Client: My target is a winged helix-turn-helix domain-containing protein from Candidatus Protofrankia datiscae.

Target sequence: MRLCLGRSGTLRSVSLPIRDLGDHEILSQYGNRYKPLGGPAFRRRPRWGREQAVSVIIGDVTPKQAATTIGLNHRRGDGVRRTVVGRLEAAGFYVRHAPSPMNPDHALVGRHGDWTEDVSRAFDACFDEPEWEDPT

Starting binder: MEDPPKKIEIEFYSDEGDLSVEIEYRLVRKDGKVYKIKLKLRIYGKNGKELERDEDVNVPNGVLEVTEEDIEILAEYVLNLMYEEIEEHILRR

The predicted pose of the binder on its target:
Amino acid sequence: MRLCLGRSGTLRSVSLPIRDLGDHEILSQYGNRYKPLGGPAFRRRPRWGREQAVSVIIGDVTPKQAATTIGLNHRRGDGVRRTVVGRLEAAGFYVRHAPSPMNPDHALVGRHGDWTEDVSRAFDACFDEPEWEDPT
Amino acid sequence: MEDPPKKIEIEFYSDEGDLSVEIEYRLVRKDGKVYKIKLKLRIYGKNGKELERDEDVNVPNGVLEVTEEDIEILAEYVLNLMYEEIEEHILRR
């Protein structure tokens, strides 16, 4: 008899191969321009469980490709902003490949310690200007 | 070929306050692979105010497995797309 691991809690996503990321690899973060009055278009603060990290996509993808990868490819106002692994690491963040069946190029950008507003600003500063899907 | 619904409950952070989210989802299969996920998110604020969002998520090429981590990532993106609605109806005051 084999024990089957059917839940993603403490045993999440362990079945897919994980690789080290090179310093020059591009990371794309999905965002949306039409979300909130006065709020950031991109998530800049982690909130999950035991790992305090923000999701990104490994690779240089367009806003439409990012939305398609996530499965929300019919949204207007989609955008991406880009950085490289080395830039985030120089700013004190770690980057960890965290693949899942729907998201094999998923990675997490995290930091040890508290994720304060100053950390969020440092995170934002690592990224180039966003690319937005054309309006109309 | 829908699987039975599953539920998870998670908390998401925002700059204006934390949210409790109940995620109900159904996996839609064709030839054993998941090609669509039907999501229902119910978002709760501290004062009992709530919002609900249904979302169909396309899975091009299909996958044999969808994990709870996949669902949590999807919910995060949907919540960010709803920020204006959440701020106005859940977080205000």

Consultant: Every structure and outcome here is computed, with no experimental confirmation.

Client: How would you characterise the impact of Ile37→Tyr + Asp70→Glu + Ile73→Ala on the bound state? Strand residue Ile37 and helical Asp70 touch target Met102, Asp70 hydrogen-bonds to target Ser100 and Asn103, and Ile73 meets target His106.

Consultant: It is predicted to be greatly destabilised, with no reliable binding arrangement. This patch may need closely matched side-chain sizes.

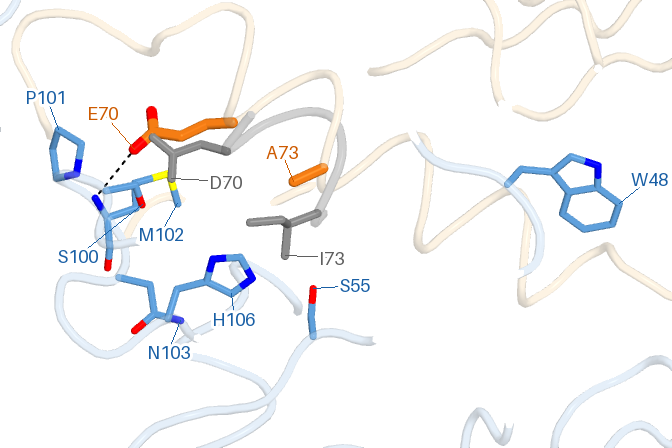
Asp70→Glu and Ile73→Ala near target Met102 and His106, with old side chains gray, new ones orange and target residues blue. Dashes in these pictures mark polar contacts in a single prediction; only those that persist from model to model count as bonds in the text.

Client: How would binding shift with Val66→Leu + Asp70→His? Loop residue Val66, like Asp70, rests against target Met102.

Consultant: It is expected to weaken sharply, and no dependable complex emerges. Both replacements are bulkier and may crowd that methionine.

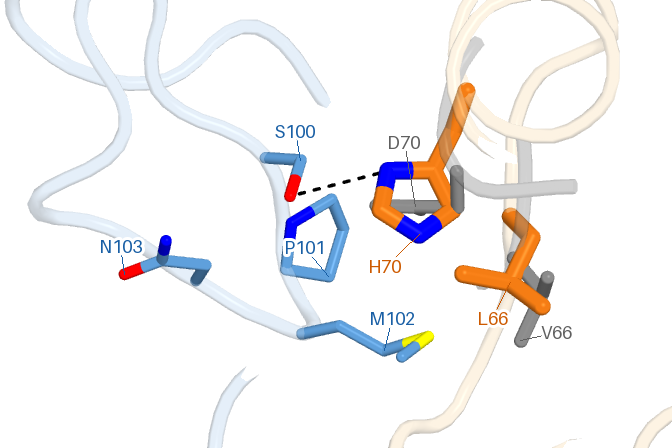
Val66→Leu and Asp70→His beside target Ser100 to Asn103.

Client: Is Glu76→Arg + Tyr77→Phe, in the helix, worth synthesizing if I want a design predicted to bind more tightly? Glu76 forms salt bridges with target Arg43 and Arg47 and touches Trp48; Tyr77 contacts target Tyr30, Ile70 and Leu72.

Consultant: No, it is predicted to bind worse. The binder shifts, with Arg76 hydrogen-bonding to target Ser55 and Phe77 touching target Ser55 and Ile70. The missing hydroxyl or salt bridges could be responsible.

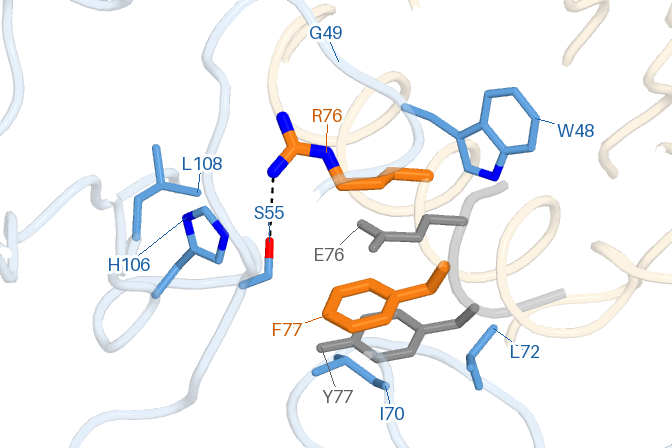
Glu76→Arg and Tyr77→Phe near target Trp48, Ser55 and Ile70.

Client: What does Arg53→Lys + Asp56→Asn do to the bound state? On the binder's fourth strand, Arg53 sits near the like-charged target Arg75, and Asp56 has no lasting contact.

Consultant: The prediction is essentially unaltered, so the starting binder remains the template, our best so far. Lys53 makes no stable contact, Asn56 grazes target Asn73, and binder Leu81 leaves target Arg75. These conservative replacements seem peripheral.

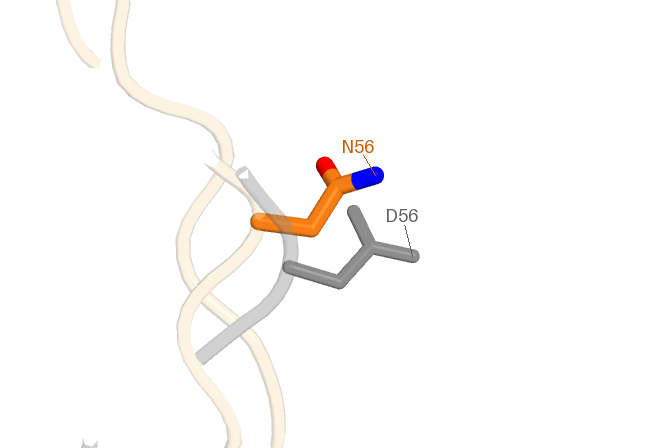
Asp56→Asn, with no target residue close enough to draw.

Client: Would binding move with Glu76→Gln + Leu81→Ile? Glu76 pairs with two target arginines, and helical Leu81 lies against target Asn32 and Arg75.

Consultant: Modelled binding weakens greatly. Gln76 touches target Arg47 and Trp48 without salt bridges, Ile81 retains only Arg75, and binder Asp70 loses its bond to target Asn103. Isoleucine's branching may fit poorly here, though it is not tested alone.

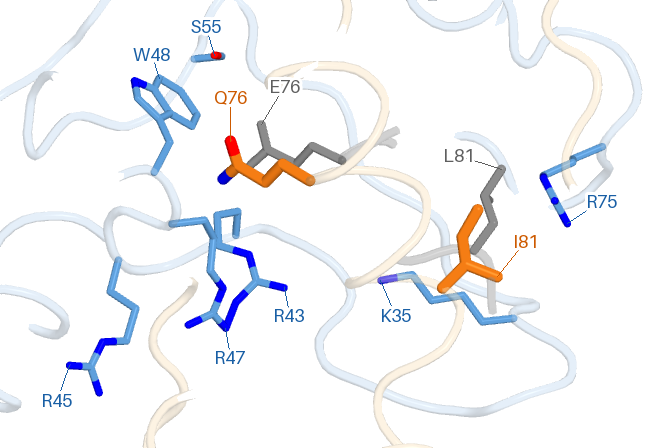
Glu76→Gln and Leu81→Ile near target Arg47, Trp48 and Arg75.

Client: Should I make Glu68→Lys + Asp70→Glu + Glu84→Asp? Along the helix, Glu68 hydrogen-bonds to target Ser8, Asp70 to target Ser100 and Asn103, and Glu84 touches target Pro36 and Leu37.

Consultant: No, it is expected to bind worse. The binder moves, leaving Lys68 unpartnered and Asp84 just reaching target Gly39. Glu70 bonds to target Ser100 and the Met102 backbone, while binder Ile73 and Leu81 lose contacts. The acids' lengths may matter.

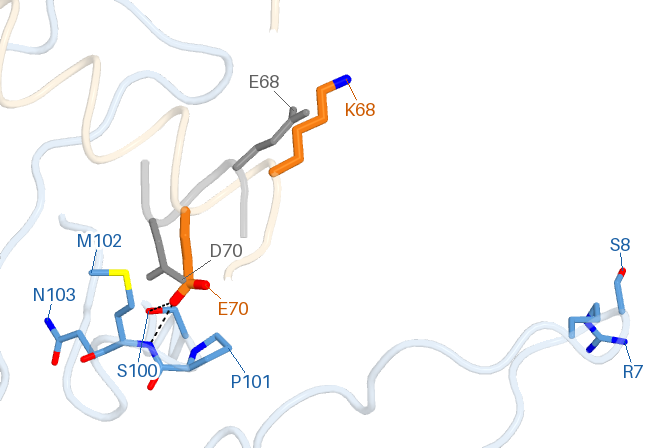
Glu68→Lys and Asp70→Glu near target Ser8, Ser100 and Met102.

Client: How does the bound state respond to Glu55→Gln + Glu65→Arg + Glu76→Phe? Strand residue Glu55 pairs with target Arg75, loop residue Glu65 brushes target Pro101, and Glu76 pairs with target Arg43 and Arg47.

Consultant: It is predicted to be destabilised. In a shifted complex, Gln55 meets target Leu72, Arg65 meets Val14, and Phe76 hardly reaches Ala53. The salt bridges go and the hold on target Pro101 and Met102 loosens, which plausibly explains the decline.

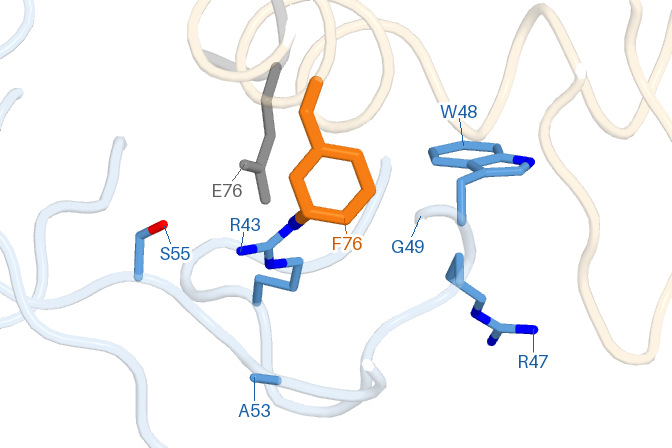
Glu76→Phe near target Arg47, Trp48 and Ala53.

Client: Which way would binding go with Tyr77→Phe + Glu84→Ile? Tyr77 sits among target Tyr30, Ile70 and Leu72, and Glu84 against target Pro36 and Leu37.

Consultant: It is expected to weaken markedly. Phe77 keeps those neighbours, but Ile84 finds none. The binder shifts, breaking Glu55's salt bridge and Asn58's backbone bond to target Gly71. Either lost polar group may have helped position the helix.

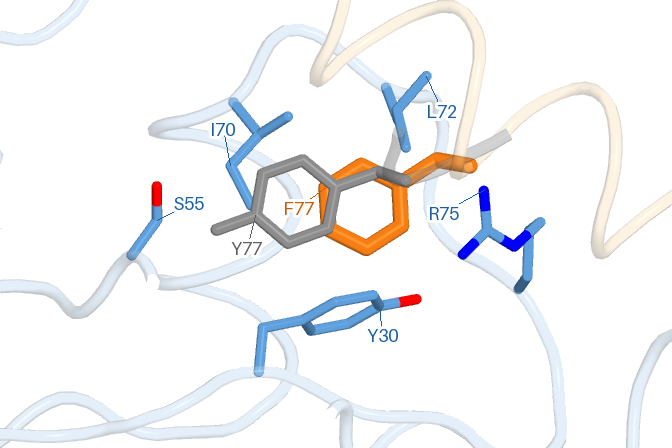
Tyr77→Phe among target Tyr30, Ile70 and Leu72.

Client: Does Ile73→Lys + Glu76→Ala + Glu84→Gln merit synthesis? These helical residues meet target His106, the Arg43 and Arg47 pair, and Pro36 and Leu37, respectively.

Consultant: No, its computed binding is far worse, and its placement is uncertain. Removing two acids while putting a charge into a nonpolar contact may be too disruptive.

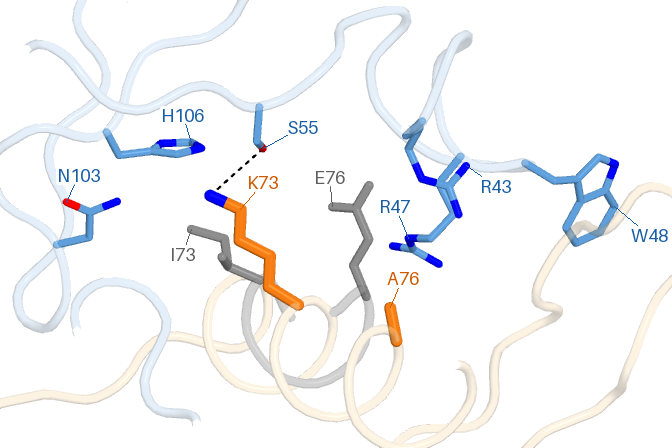
Ile73→Lys and Glu76→Ala near target Arg43, Arg47 and His106.

Client: What is the impact of Tyr77→Ile + Leu81→Tyr on the bound state? Tyr77 touches target Tyr30, Ile70 and Leu72; Leu81, a turn along, touches target Asn32 and Arg75.

Consultant: Severe destabilisation is predicted, without a trustworthy pose. Moving the ring along the helix could leave a gap at one site and crowd the other.

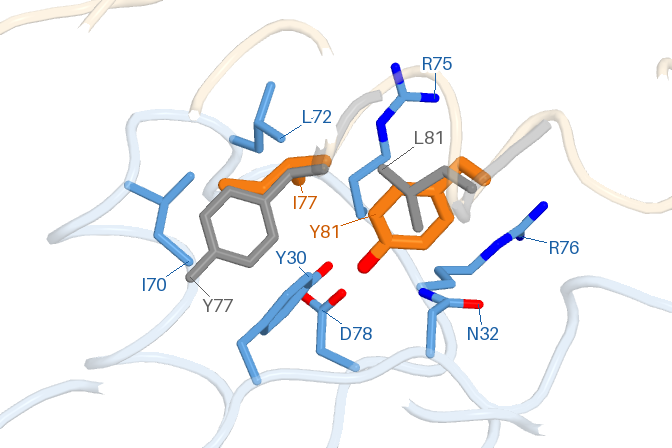
Tyr77→Ile and Leu81→Tyr overlaid on the template's pose, near target Tyr30 and Arg75.

Client: How would binding change with Glu55→Met + Val59→Gln + Asp70→Leu? Glu55 pairs with target Arg75, strand residue Val59 touches target Met102, and Asp70 bonds to target Ser100 and Asn103.

Consultant: It is predicted to weaken drastically, with no convincing complex. Nonpolar side chains replace polar partners and vice versa, probably mismatching the surface.

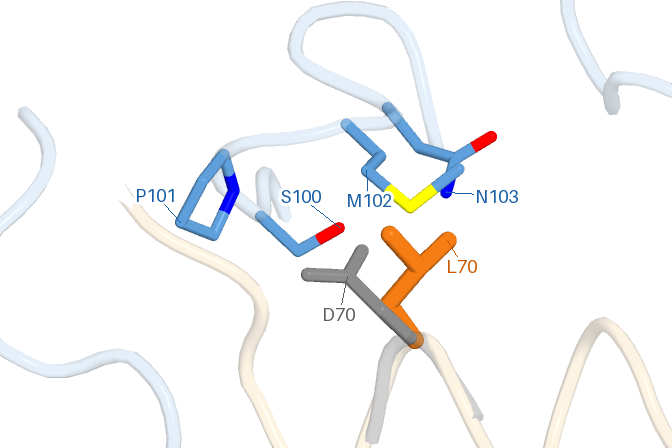
Asp70→Leu overlaid on the template's pose, beside target Ser100 to Asn103.

Client: Is Glu65→Ile + Val66→Lys + Tyr77→Ile worth making? Glu65 grazes target Pro101, Val66 touches target Met102, and Tyr77 lies against target Tyr30, Ile70 and Leu72.

Consultant: No, it is expected to bind much worse, and the modelled docking is unreliable. A charge beside the methionine and the missing ring are both plausible causes.

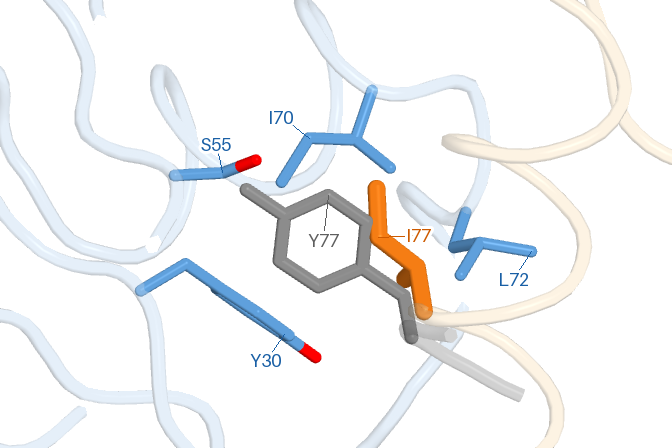
Tyr77→Ile overlaid on the template's pose, near target Tyr30, Ile70 and Leu72.

Client: How would you describe the bound state with Glu65→Val + Glu68→Lys + Glu72→Arg? Glu65 skims target Pro101, Glu68 bonds to target Ser8, and helical Glu72 brushes target Arg47 and Trp48.

Consultant: It is predicted to be stabilised, and this becomes the template. Val65 lightly touches target Val14 and Pro101, while Lys68 and Arg72 have no lasting partners. As the binder shifts, its Tyr77 leaves target Leu72, and its Glu84 gains a salt bridge with target Lys35 plus contact with Gly38 and Gly39. The benefit may therefore be indirect.

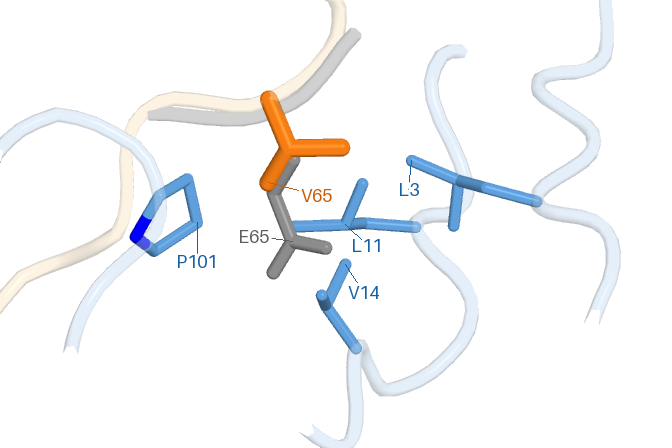
Glu65→Val near target Val14 and Pro101.

Client: How would binding shift if this template took on Asp3→Glu + Glu16→Lys + Glu76→Arg? Loop residues Asp3 and Glu16 make no regular contact, and Glu76 now just rests on target Trp48.

Consultant: It is expected to strengthen, so all three carry forward. Glu3 and Lys16 stay unengaged, and Arg76 skims target Trp48, Ser55, His106 and Leu108. Binder Glu11 gains a salt bridge with target Arg50, and Glu88 takes up target Leu37 as Glu84 leaves it; Asp70 loses target Asn103. Unlike in the earlier Glu76→Arg step, Tyr77 stays and Glu76 has no salt bridges to lose, which may explain the difference.

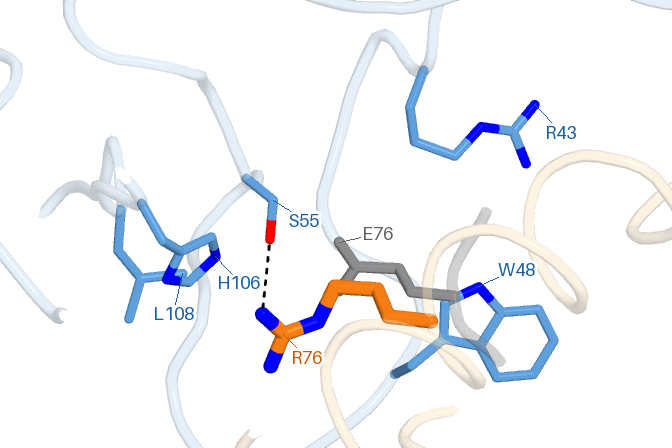
Glu76→Arg near target Trp48, Ser55, His106 and Leu108.

Client: Would Tyr25→Val + Glu69→Phe + Glu85→Lys be worth synthesizing? Strand residue Tyr25 has no steady target partner; in the helix, Glu69 grazes target Ser100 and Glu85 touches target Leu37.

Consultant: No, it is predicted to bind far worse, with no well-defined placement. The few original contacts do not explain so large a loss.

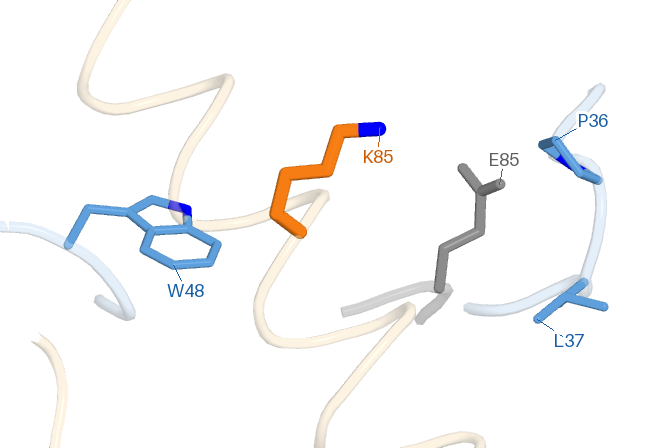
Glu85→Lys overlaid on the template's pose, near target Pro36, Leu37 and Trp48.

Client: What happens to the bound state with Leu64→His + Asn80→Lys? Loop residue Leu64 makes no consistent contact, while helical Asn80 touches target Arg43 and hydrogen-bonds to Trp48.

Consultant: It is predicted to be strongly destabilised, leaving no credible pose. Lysine might forfeit that bond and repel the arginine, although His64 could also contribute.

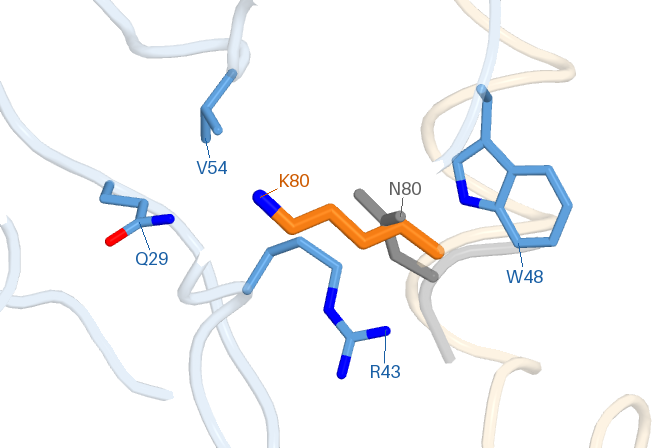
Asn80→Lys overlaid on the template's pose, near target Arg43 and Trp48.

Client: How would binding respond to Glu11→Asp + Asp56→Leu? Loop residue Glu11 pairs with target Arg50 and bonds backbone to backbone with Gly49; Asp56 now has a backbone hydrogen bond to target Asn73.

Consultant: Modelled binding strengthens, making this the template. Asp11 keeps both interactions and also nestles against Gly49, while Leu56 only brushes Asn73. Binder Tyr13 gains target Pro46, and Leu81 loses target Arg75. The shorter acid may draw the loop closer, though neither replacement is isolated.

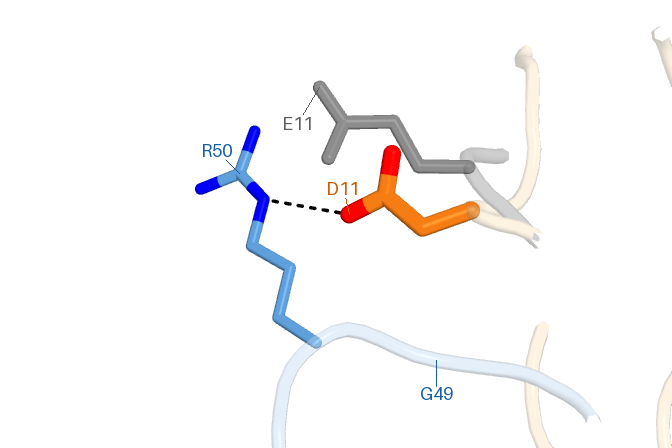
Glu11→Asp beside target Gly49 and Arg50.

Client: Which design is best overall, and what does this target want?

Consultant: That template, with a confidently modelled interface and far better predicted binding than the start. It combines Asp3→Glu + Glu11→Asp + Glu16→Lys + Asp56→Leu + Glu65→Val + Glu68→Lys + Glu72→Arg + Glu76→Arg.

Final binder: MEEPPKKIEIDFYSDKGDLSVEIEYRLVRKDGKVYKIKLKLRIYGKNGKELERDELVNVPNGVLVVTKEDIRILARYVLNLMYEEIEEHILRR

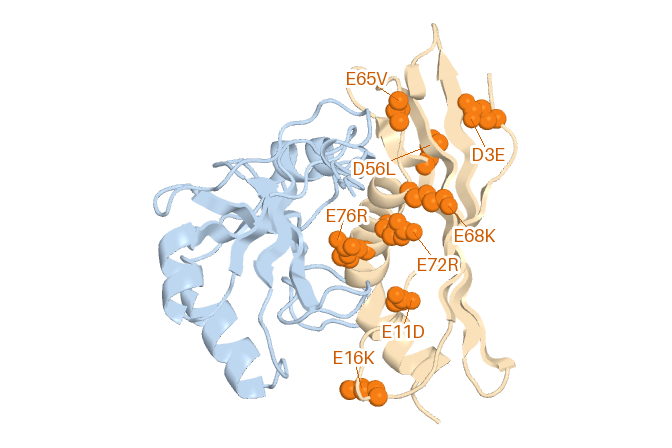
The final complex, target pale blue and binder pale orange, with side chains that differ from the start as orange spheres.

The predictions favor two nonpolar patches: binder Ile37, Val59, Val63, Val66 and Leu74 around target Met102, and binder Phe12, Val21, Leu79, Tyr83 and Ile86 around target Trp48. On the helix, they favor short, acidic Asp70 bonding to target Ser100 and the Met102 backbone, Ile73 against His106, aromatic Tyr77 against Tyr30, and neutral Asn80 bonding to Trp48.

Acids suit the target's positive charges: binder Asp11 meets Arg50, Glu55 meets Arg75, and Glu84 meets Lys35 and Arg43. Backbone bonds from binder Asp11, Tyr13 and Asn58 add support.

The predictions argue against bulky or polar replacements around target Met102, and against changing binder Asp70, Ile73, Tyr77 or Glu84. Every step altering those four fares worse, though always with other replacements present. Binder positions 56, 65, 68 and 72, which have little target contact, look safer to vary.